Engineer: The binder covers a mostly helical surface of an archaeal HTH luxR-type domain-containing protein, where leucines lie among charged side chains. It is an antibody Fv, numbered sequentially along each chain.

The target: MALTDRERQILRLHADGLSDYKIARKLKMETPNVTRSRNNALKKLRCAKADLEFANSLTIHGSRKQ

The starting design: VH: EVQLVESGGGLVQPGGSLKLSCAASGFTFSSNFMHWVRQASGKGLEWVGRIKTKRLNYATAYAASMRGRLTISRDDSKNTAFLQMNSLKSDDTAMYYCVIQLIIDGNQWGQGTLVTVSS VL: DIVMTQSPLSLSVTPGEPASISCRSSQSSPYPDAPQYLEWYLQKPGQSPQPLIYLLSNRASGVPDRFSGSGSGTDFTLKIIRVEAEDAGTYYCMQSHEEPRTFGQGTRLEIK

Folding the sequences together gives this model.
Amino acid sequence: MALTDRERQILRLHADGLSDYKIARKLKMETPNVTRSRNNALKKLRCAKADLEFANSLTIHGSRKQ
Amino acid sequence: EVQLVESGGGLVQPGGSLKLSCAASGFTFSSNFMHWVRQASGKGLEWVGRIKTKRLNYATAYAASMRGRLTISRDDSKNTAFLQMNSLKSDDTAMYYCVIQLIIDGNQWGQGTLVTVSS
Amino acid sequence: DIVMTQSPLSLSVTPGEPASISCRSSQSSPYPDAPQYLEWYLQKPGQSPQPLIYLLSNRASGVPDRFSGSGSGTDFTLKIIRVEAEDAGTYYCMQSHEEPRTFGQGTRLEIK
């Protein structure tokens, strides 16, 4: 699943060094909801990385038929 | 793949200076803080300082043990960070690492460059 | 500065047996999410530290699921459910909630 706009906001602020508490205050959210959203975003990114690694481990042999 | 390669280490006398370089590839260098961490032989790890991104005004911070003797800088066009060290003391002898913090894989470390401060 | 204290400083484990390493911070933070900024590293002889765990409990890429991190307040734990020969080295915890970032003194793990 793709990152939501809120997830991208949270990850940007996280990368800028803000804690979930400070992100929550800046975005007017509850801290546990920021944490949950950041963890969901991290899960999406780990899954996307694993899918790309799987695809990169494959090679296409021979011609394809239509 | 993320690569960090430190260089510029070597033997210097007490009171001398060195400038370390950290060459980066495999990620968007200009969007990442760059940290320096050192490790003296047989001792633990010590954070030395960091530099933020251009958007955050290249803000720097330094460990108190090194205050006044360090300058961390970066050249985003060359994907390179620098650690200028002055007034070196024998207890600055250590392996110096550059470090970045990735979103999903934690901190990535270079292989280090050795600084030896000895008469 | 926050002092991180690891225990034990050294342990020797038979392959296939569990290992547990503790890390304790010298002070609690007023911020409820501060314990999350705890990381673990493995440094093998002659190598730079490699990431194991970030944000308290997330395994870094390529880290086997026999490694797990947990903790709350000032007390944190790295567990290895079945130690393998490749796990030998020195383990460090690090807090990144406050600057300066600070590391534990290290725990040397030997495989019998």
């Amino acid at each position: 699943m793709a990152l939501t706009d809120r997830e991208r906001q949270i990850l940007r602020l996280h990368a800028d060094g803000l804690s979930d508490y400070k992100i929550a205050r800046k975005l007017k959210m509850e801290t546990p909801n920021v944490t949950r959203s950041r963890n969901n975003a991290l899960k999406k990114l780990r899954c996307a990385k694993a899918d790309l690694e799987f695809a990169n481990s494959l090679t296409i042999h021979g011609s394809r038929k239509q | 793949e993320v690569q960090l390669v430190e260089s510029g280490g070597g033997l210097v006398q007490p009171g001398g200076s060195l400038k370390l370089s950290c060459a980066a590839s495999g990620f968007t260098f200009s969007s990442n803080f760059m940290h320096w961490v050192r490790q003296a032989s047989g001792k633990g790890l010590e954070w030395v300082g960091r530099i933020k991104t251009k958007r955050l005004n290249y803000a720097t911070a330094y460990a108190a043990s090194m205050r006044g003797r360090l300058t961390i800088s970066r050249d985003d066009s060359k994907n390179t960070a620098f650690l200028q060290m002055n007034s070196l003391k024998s207890d600055d002898t250590a392996m110096y690492y550059c470090v970045i913090q990735l979103i999903i894989d934690g901190n990535q470390w270079g292989q280090g460059t050795l600084v030896t401060v000895s008469s | 500065d926050i002092v991180m204290t690891q225990s034990p400083l050294s342990l020797s484990v038979t392959p296939g047996e569990p290992a547990s390493i503790s890390c304790r911070s010298s002070q609690s933070s007023p911020y409820p999410d501060a314990p999350q900024y705890l990381e673990w590293y493995l440094q093998k002889p002659g190598q730079s530290p490699q990431p194991l765990i970030y944000l308290l409990s997330n395994r870094a890429s390529g880290v086997p699921d026999r490694f797990s991190g947990s903790g709350s307040g000032t007390d944190f734990t790295l567990k290895i459910i079945r130690v393998e020969a490749e796990d030998a080295g020195t383990y460090y915890c690090m807090q990144s909630h406050e600057e300066p970032r600070t590391f534990g003194q290290g725990t040397r793990l030997e495989i019998k």

Analyst: Every structure and binding outcome here comes from computation, with nothing measured at the bench.

Engineer: For the first round, does binding rise after VL Tyr37Trp?

Analyst: No, it is predicted to fall. This CDR-L1 tyrosine rests against target Ser19 and hydrogen-bonds to the backbone of target Asp20. Tryptophan trades both for contact with target His14, suggesting that the hydroxyl matters. The starting design remains the baseline.

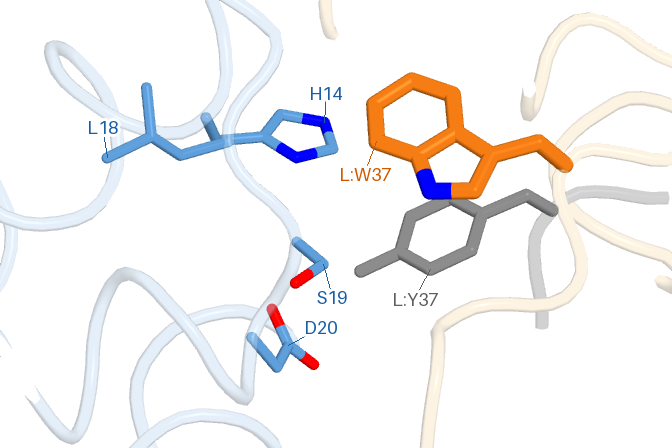
VL Tyr37Trp, with the old side chain gray, the new one orange, and target His14, Ser19 and Asp20 blue. In every panel, a dashed line is a polar contact in that particular model; the text follows the consensus of the predictions, so the two can differ.

Engineer: Is VH Ile104Lys an improvement?

Analyst: No, a large predicted regression. The CDR-H3 isoleucine lies against target Leu45 and Lys49. The variant cannot be placed reliably, but a positive charge plausibly suits neither a leucine nor another lysine as a neighbour.

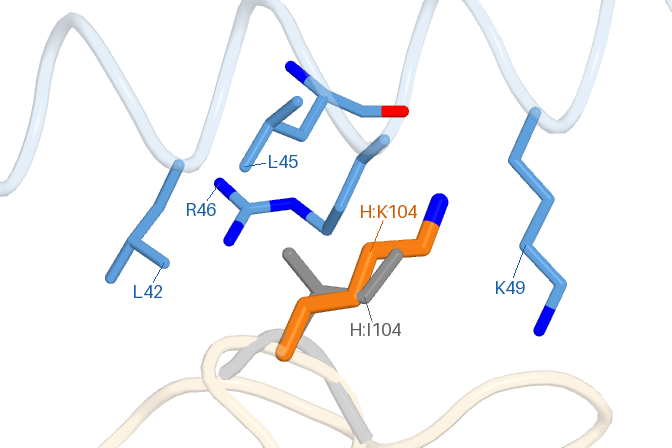
VH Ile104Lys, overlaid on the baseline pose near target Leu45 and Lys49.

Engineer: Suppose we introduce VH Arg55Trp, VL Asp33Gly and VL Tyr37Trp. What happens to binding?

Analyst: It is expected to weaken sharply, and no dependable pose emerges. In the baseline, VH Arg55 forms a salt bridge with target Asp16, while VL Asp33 hydrogen-bonds to the backbone of target Asp20 and Tyr21. Both side chains go, alongside an already unfavourable change, so the blame cannot be apportioned.

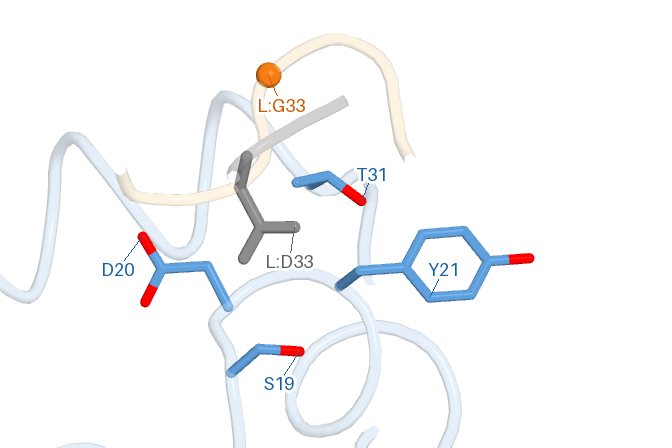
VL Asp33Gly, overlaid on the baseline pose near target Asp20 and Tyr21.

Engineer: In which direction do VH Asp105Glu, VL Pro32Ala and VL Asn58Tyr push binding?

Analyst: Nowhere; the prediction stays put, as does the baseline. The glutamate preserves a salt bridge to target Lys49, while alanine loses proline's contact with target Tyr21. In CDR-L2, the tyrosine exchanges a hydrogen bond to target Arg46 for one to Asn39 and leans on target Leu42 and Arg46. VL Tyr37 also gains a bond to target Asp20. Gains and losses may cancel.

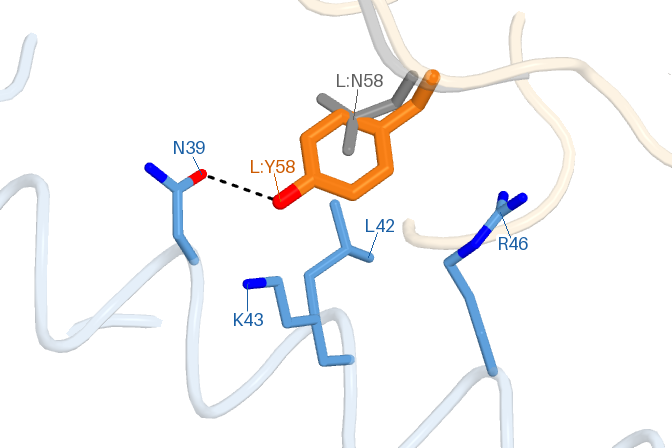
VL Asn58Tyr beside target Asn39, Leu42 and Arg46.

Engineer: Does VH Phe33His leave binding intact?

Analyst: No, it impairs predicted binding. The CDR-H1 phenylalanine sits against target Asp16, whereas histidine hydrogen-bonds to the backbone of target Ala15. That bond apparently cannot replace the larger, nonpolar ring's packing.

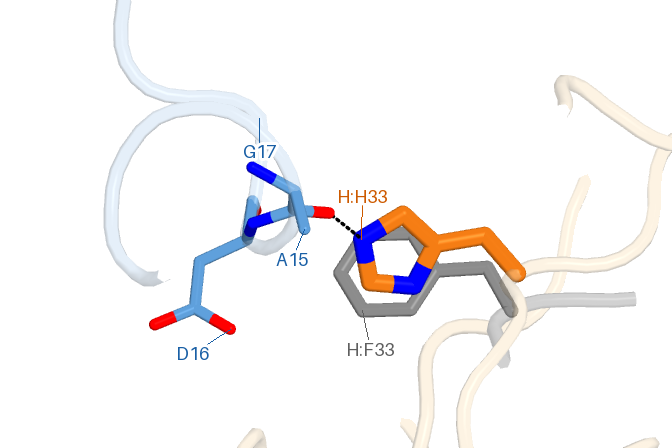
VH Phe33His beside target Ala15 and Asp16.

Engineer: Say we engineer in VH Leu56Val, VL Tyr31Thr and VL Tyr37Leu. Gain, loss, or no real change?

Analyst: A predicted loss. Valine still meets target Asp16, and threonine target Tyr21, but leucine keeps none of VL Tyr37's contacts. VL Pro32 and Asp33 also stop packing against target Tyr21. CDR-L1 seems to loosen, though no single change is isolated.

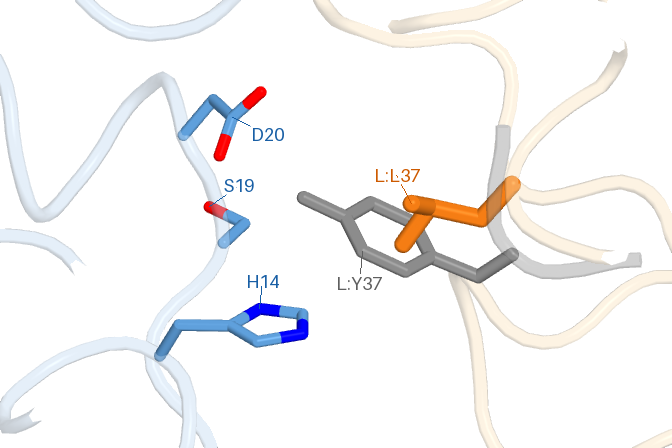
VL Tyr37Leu near target Ser19 and Asp20.

Engineer: Does binding rise after VH Arg55Trp alone?

Analyst: No, computed binding stays flat, so arginine remains. In CDR-H2, tryptophan replaces the salt bridge to target Asp16 with a hydrogen bond, perhaps compensating by removing a positive charge near target Arg12. This points to the VL changes, or the combination, as the trouble in round three.

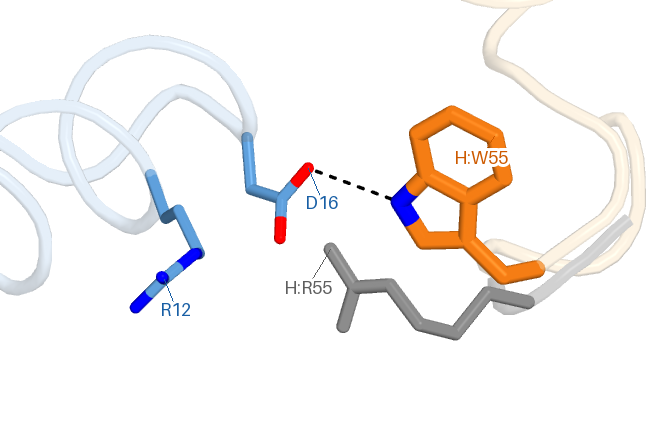
VH Arg55Trp beside target Arg12 and Asp16.

Engineer: Do VH Phe33Leu, VH Ile103Ser and VL Leu55Ile represent an improvement?

Analyst: No, a severe predicted regression, with no trustworthy pose. In the baseline, VH Phe33 touches target Asp16, VH Ile103 touches target Ala15, and VL Leu55 meets target His14 and Arg38. Shrinking or reshaping three hydrophobic contacts together probably costs too much packing.

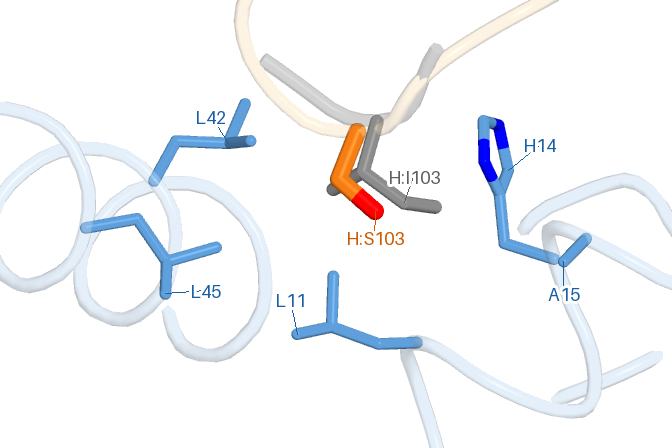
VH Ile103Ser near target Leu11, Ala15 and Leu42.

Engineer: Suppose VL Tyr31Glu goes in. What happens?

Analyst: Binding is expected to improve. Glutamate retains the contact with target Tyr21, adding a hydrogen bond to target Ser19 and a salt bridge to Lys22. A carboxylate seems well matched to that hydroxyl and amine. This becomes the baseline.

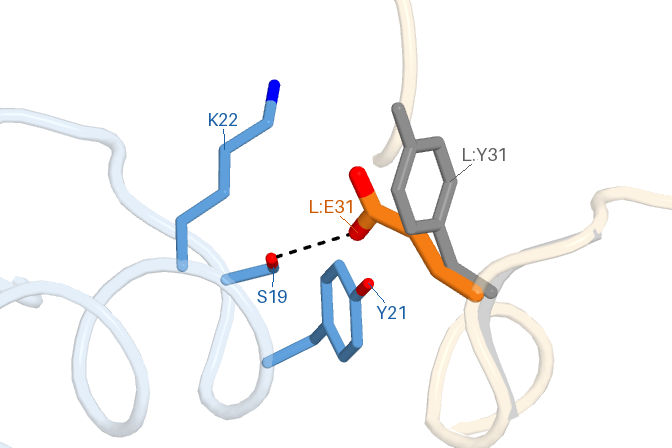
VL Tyr31Glu beside target Ser19, Tyr21 and Lys22.

Engineer: Which way does VH Asp105Ser push binding?

Analyst: Neither way, in the prediction. The salt bridge to target Lys49 becomes a hydrogen bond. Since glutamate is also tolerated in round four, a polar partner may suffice. The baseline keeps aspartate.

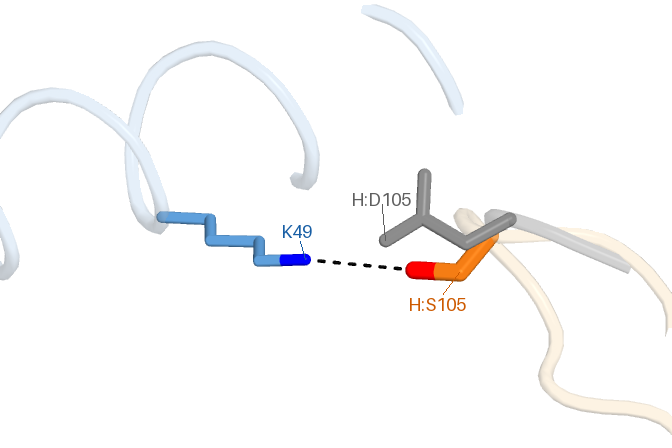
VH Asp105Ser beside target Lys49.

Engineer: Do VH Asn32His, VH Ile103Met and VL Asn58Phe leave binding intact?

Analyst: Yes, and they improve modelled binding. Where isoleucine meets target Ala15, the longer methionine reaches target Leu11, His14 and Leu42. Phenylalanine gives up asparagine's hydrogen bond but covers target Asn39, Leu42 and Arg46. VH position 32 has no stable contact either way. The VL Arg59 backbone gains a bond to target Arg46, while VL Gln36 loses its bond to target Arg38. Covering the leucines plausibly helps, but credit belongs to the set, and all three join the baseline.

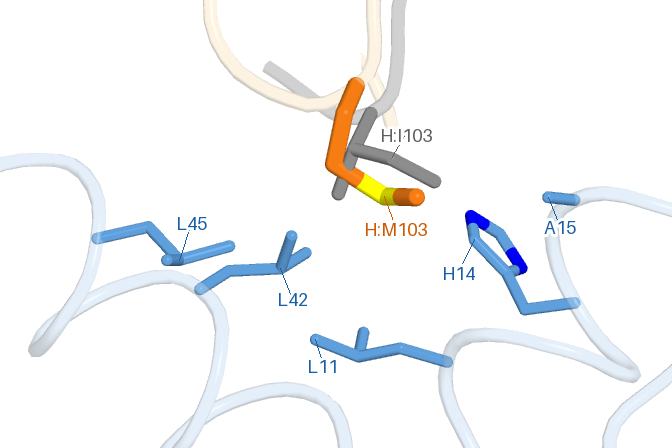
VH Ile103Met among target Leu11, His14, Ala15 and Leu42.

Engineer: Say we add VL Gln36Arg. Gain, loss, or neither?

Analyst: No real change is predicted. Glutamine only grazes target Thr35, Arg38 and Asn39, so there seems little to lose. Arginine brings its positive charge near target Arg38 without evident penalty. The baseline stands.

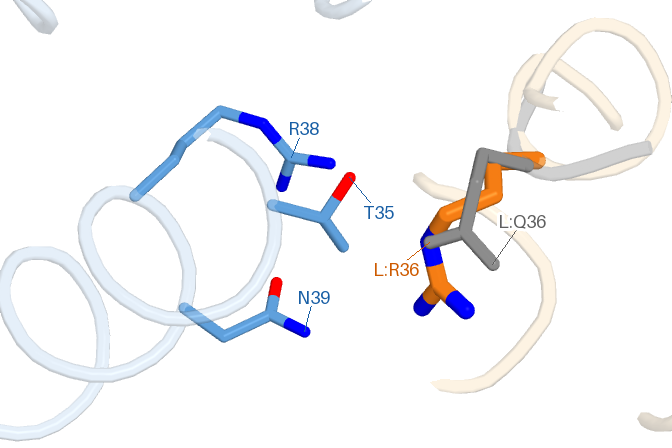
VL Gln36Arg near target Thr35, Arg38 and Asn39.

Engineer: Does binding rise with VH Leu56Asn, VL Gln36Arg and VL Glu99Asp?

Analyst: No, predicted binding stays level, and none is kept. Asparagine merely brushes target Asp16, where leucine sits snugly, though VH Phe33 picks up target Gly17. The arginine again neighbours target Arg38, and neither acid at VL position 99 engages the target steadily.

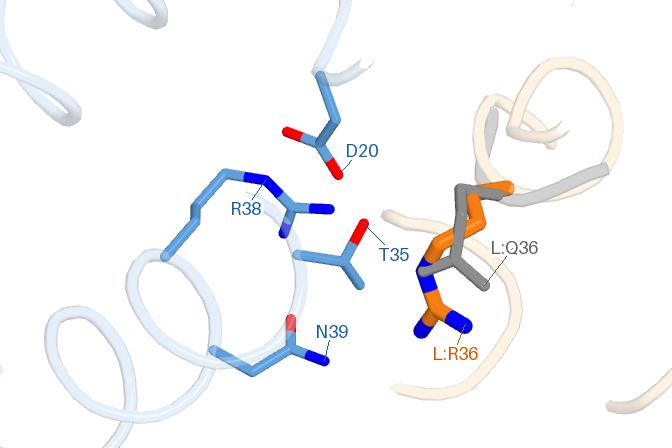
VL Gln36Arg near target Asp20, Thr35 and Arg38.

Engineer: Is VL Ser61Glu an improvement?

Analyst: No; computed binding is neither better nor worse, so serine stays. A glancing contact with target Lys49 becomes a salt bridge, but glutamate also approaches target Glu53, and VH Met103 loses target His14. These may offset the attraction.

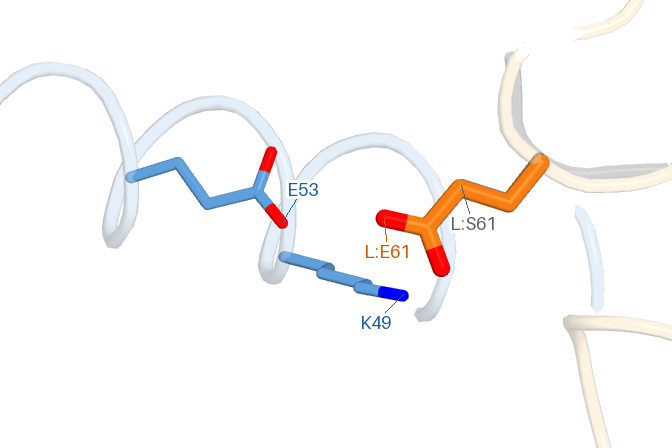
VL Ser61Glu near target Lys49 and Glu53.

Engineer: Suppose we combine VH Leu56Asn, VH Leu102Arg and VL Gln36Arg. What happens?

Analyst: Binding is predicted to improve, and all three are kept. Asparagine now both nestles against target Asp16 and hydrogen-bonds to it. VH Lys52 bonds to that residue's backbone, and VH Phe33 reaches target Gly17. VL Arg36 still lies near target Arg38. Round thirteen shares two of these changes, which hints at a role for VH Leu102Arg, but it also carries VL Glu99Asp. VH position 102 has no steady target contact before or after, so contacts don't explain its part.

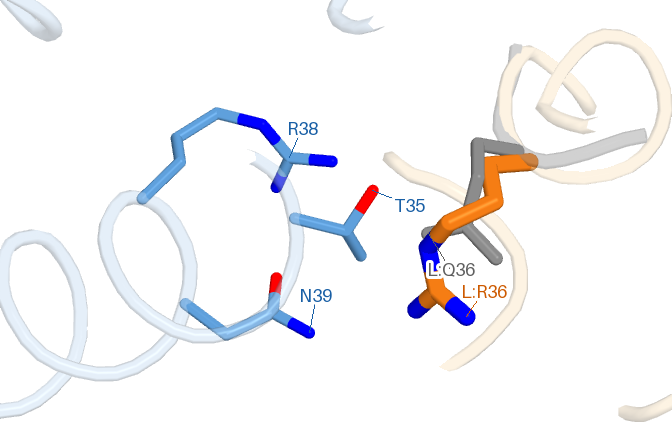
VL Gln36Arg alongside target Thr35, Arg38 and Asn39.

Engineer: Which design is best overall?

Analyst: That last one, predicted to bind far better than the start, with a confidently modelled interface. It carries VH Asn32His, Leu56Asn, Leu102Arg and Ile103Met, plus VL Tyr31Glu, Gln36Arg and Asn58Phe.

Its sequence: VH: EVQLVESGGGLVQPGGSLKLSCAASGFTFSSHFMHWVRQASGKGLEWVGRIKTKRNNYATAYAASMRGRLTISRDDSKNTAFLQMNSLKSDDTAMYYCVIQRMIDGNQWGQGTLVTVSS VL: DIVMTQSPLSLSVTPGEPASISCRSSQSSPEPDAPRYLEWYLQKPGQSPQPLIYLLSFRASGVPDRFSGSGSGTDFTLKIIRVEAEDAGTYYCMQSHEEPRTFGQGTRLEIK

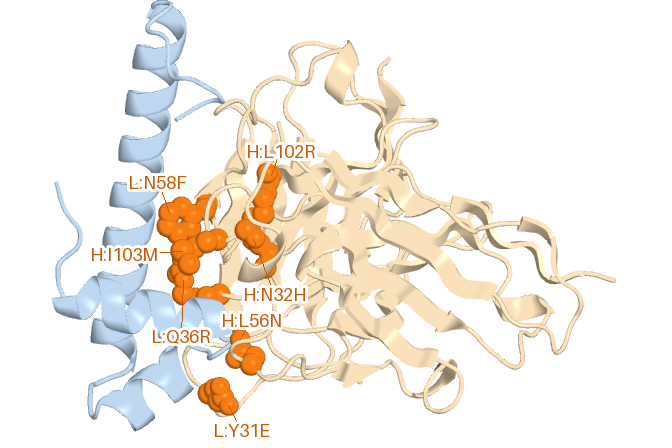
The final complex, with the target pale blue, the binder pale orange, and side chains that differ from the start as orange spheres.

Engineer: So what does this target want from a binder?

Analyst: The predictions favor hydrophobic side chains over target Leu11, Leu42 and Leu45: VH Ile104, together with VH Met103 and VL Phe58, although those two are only assessed within a set. Along target Ser19 to Lys22, they favor polar partners: glutamate at VL 31, and VL Tyr37 and probably Asp33 bonding to the backbone. Around target Asp16, they favor the VH Phe33 ring, with hydrogen-bond donors at VH 52, 55 and 56.

They argue against lysine at VH 104, histidine at VH 33, replacing VL Tyr37, or trimming several packing residues at once. A salt bridge alone promises little: adding or removing one at target Lys49 leaves predicted binding about the same.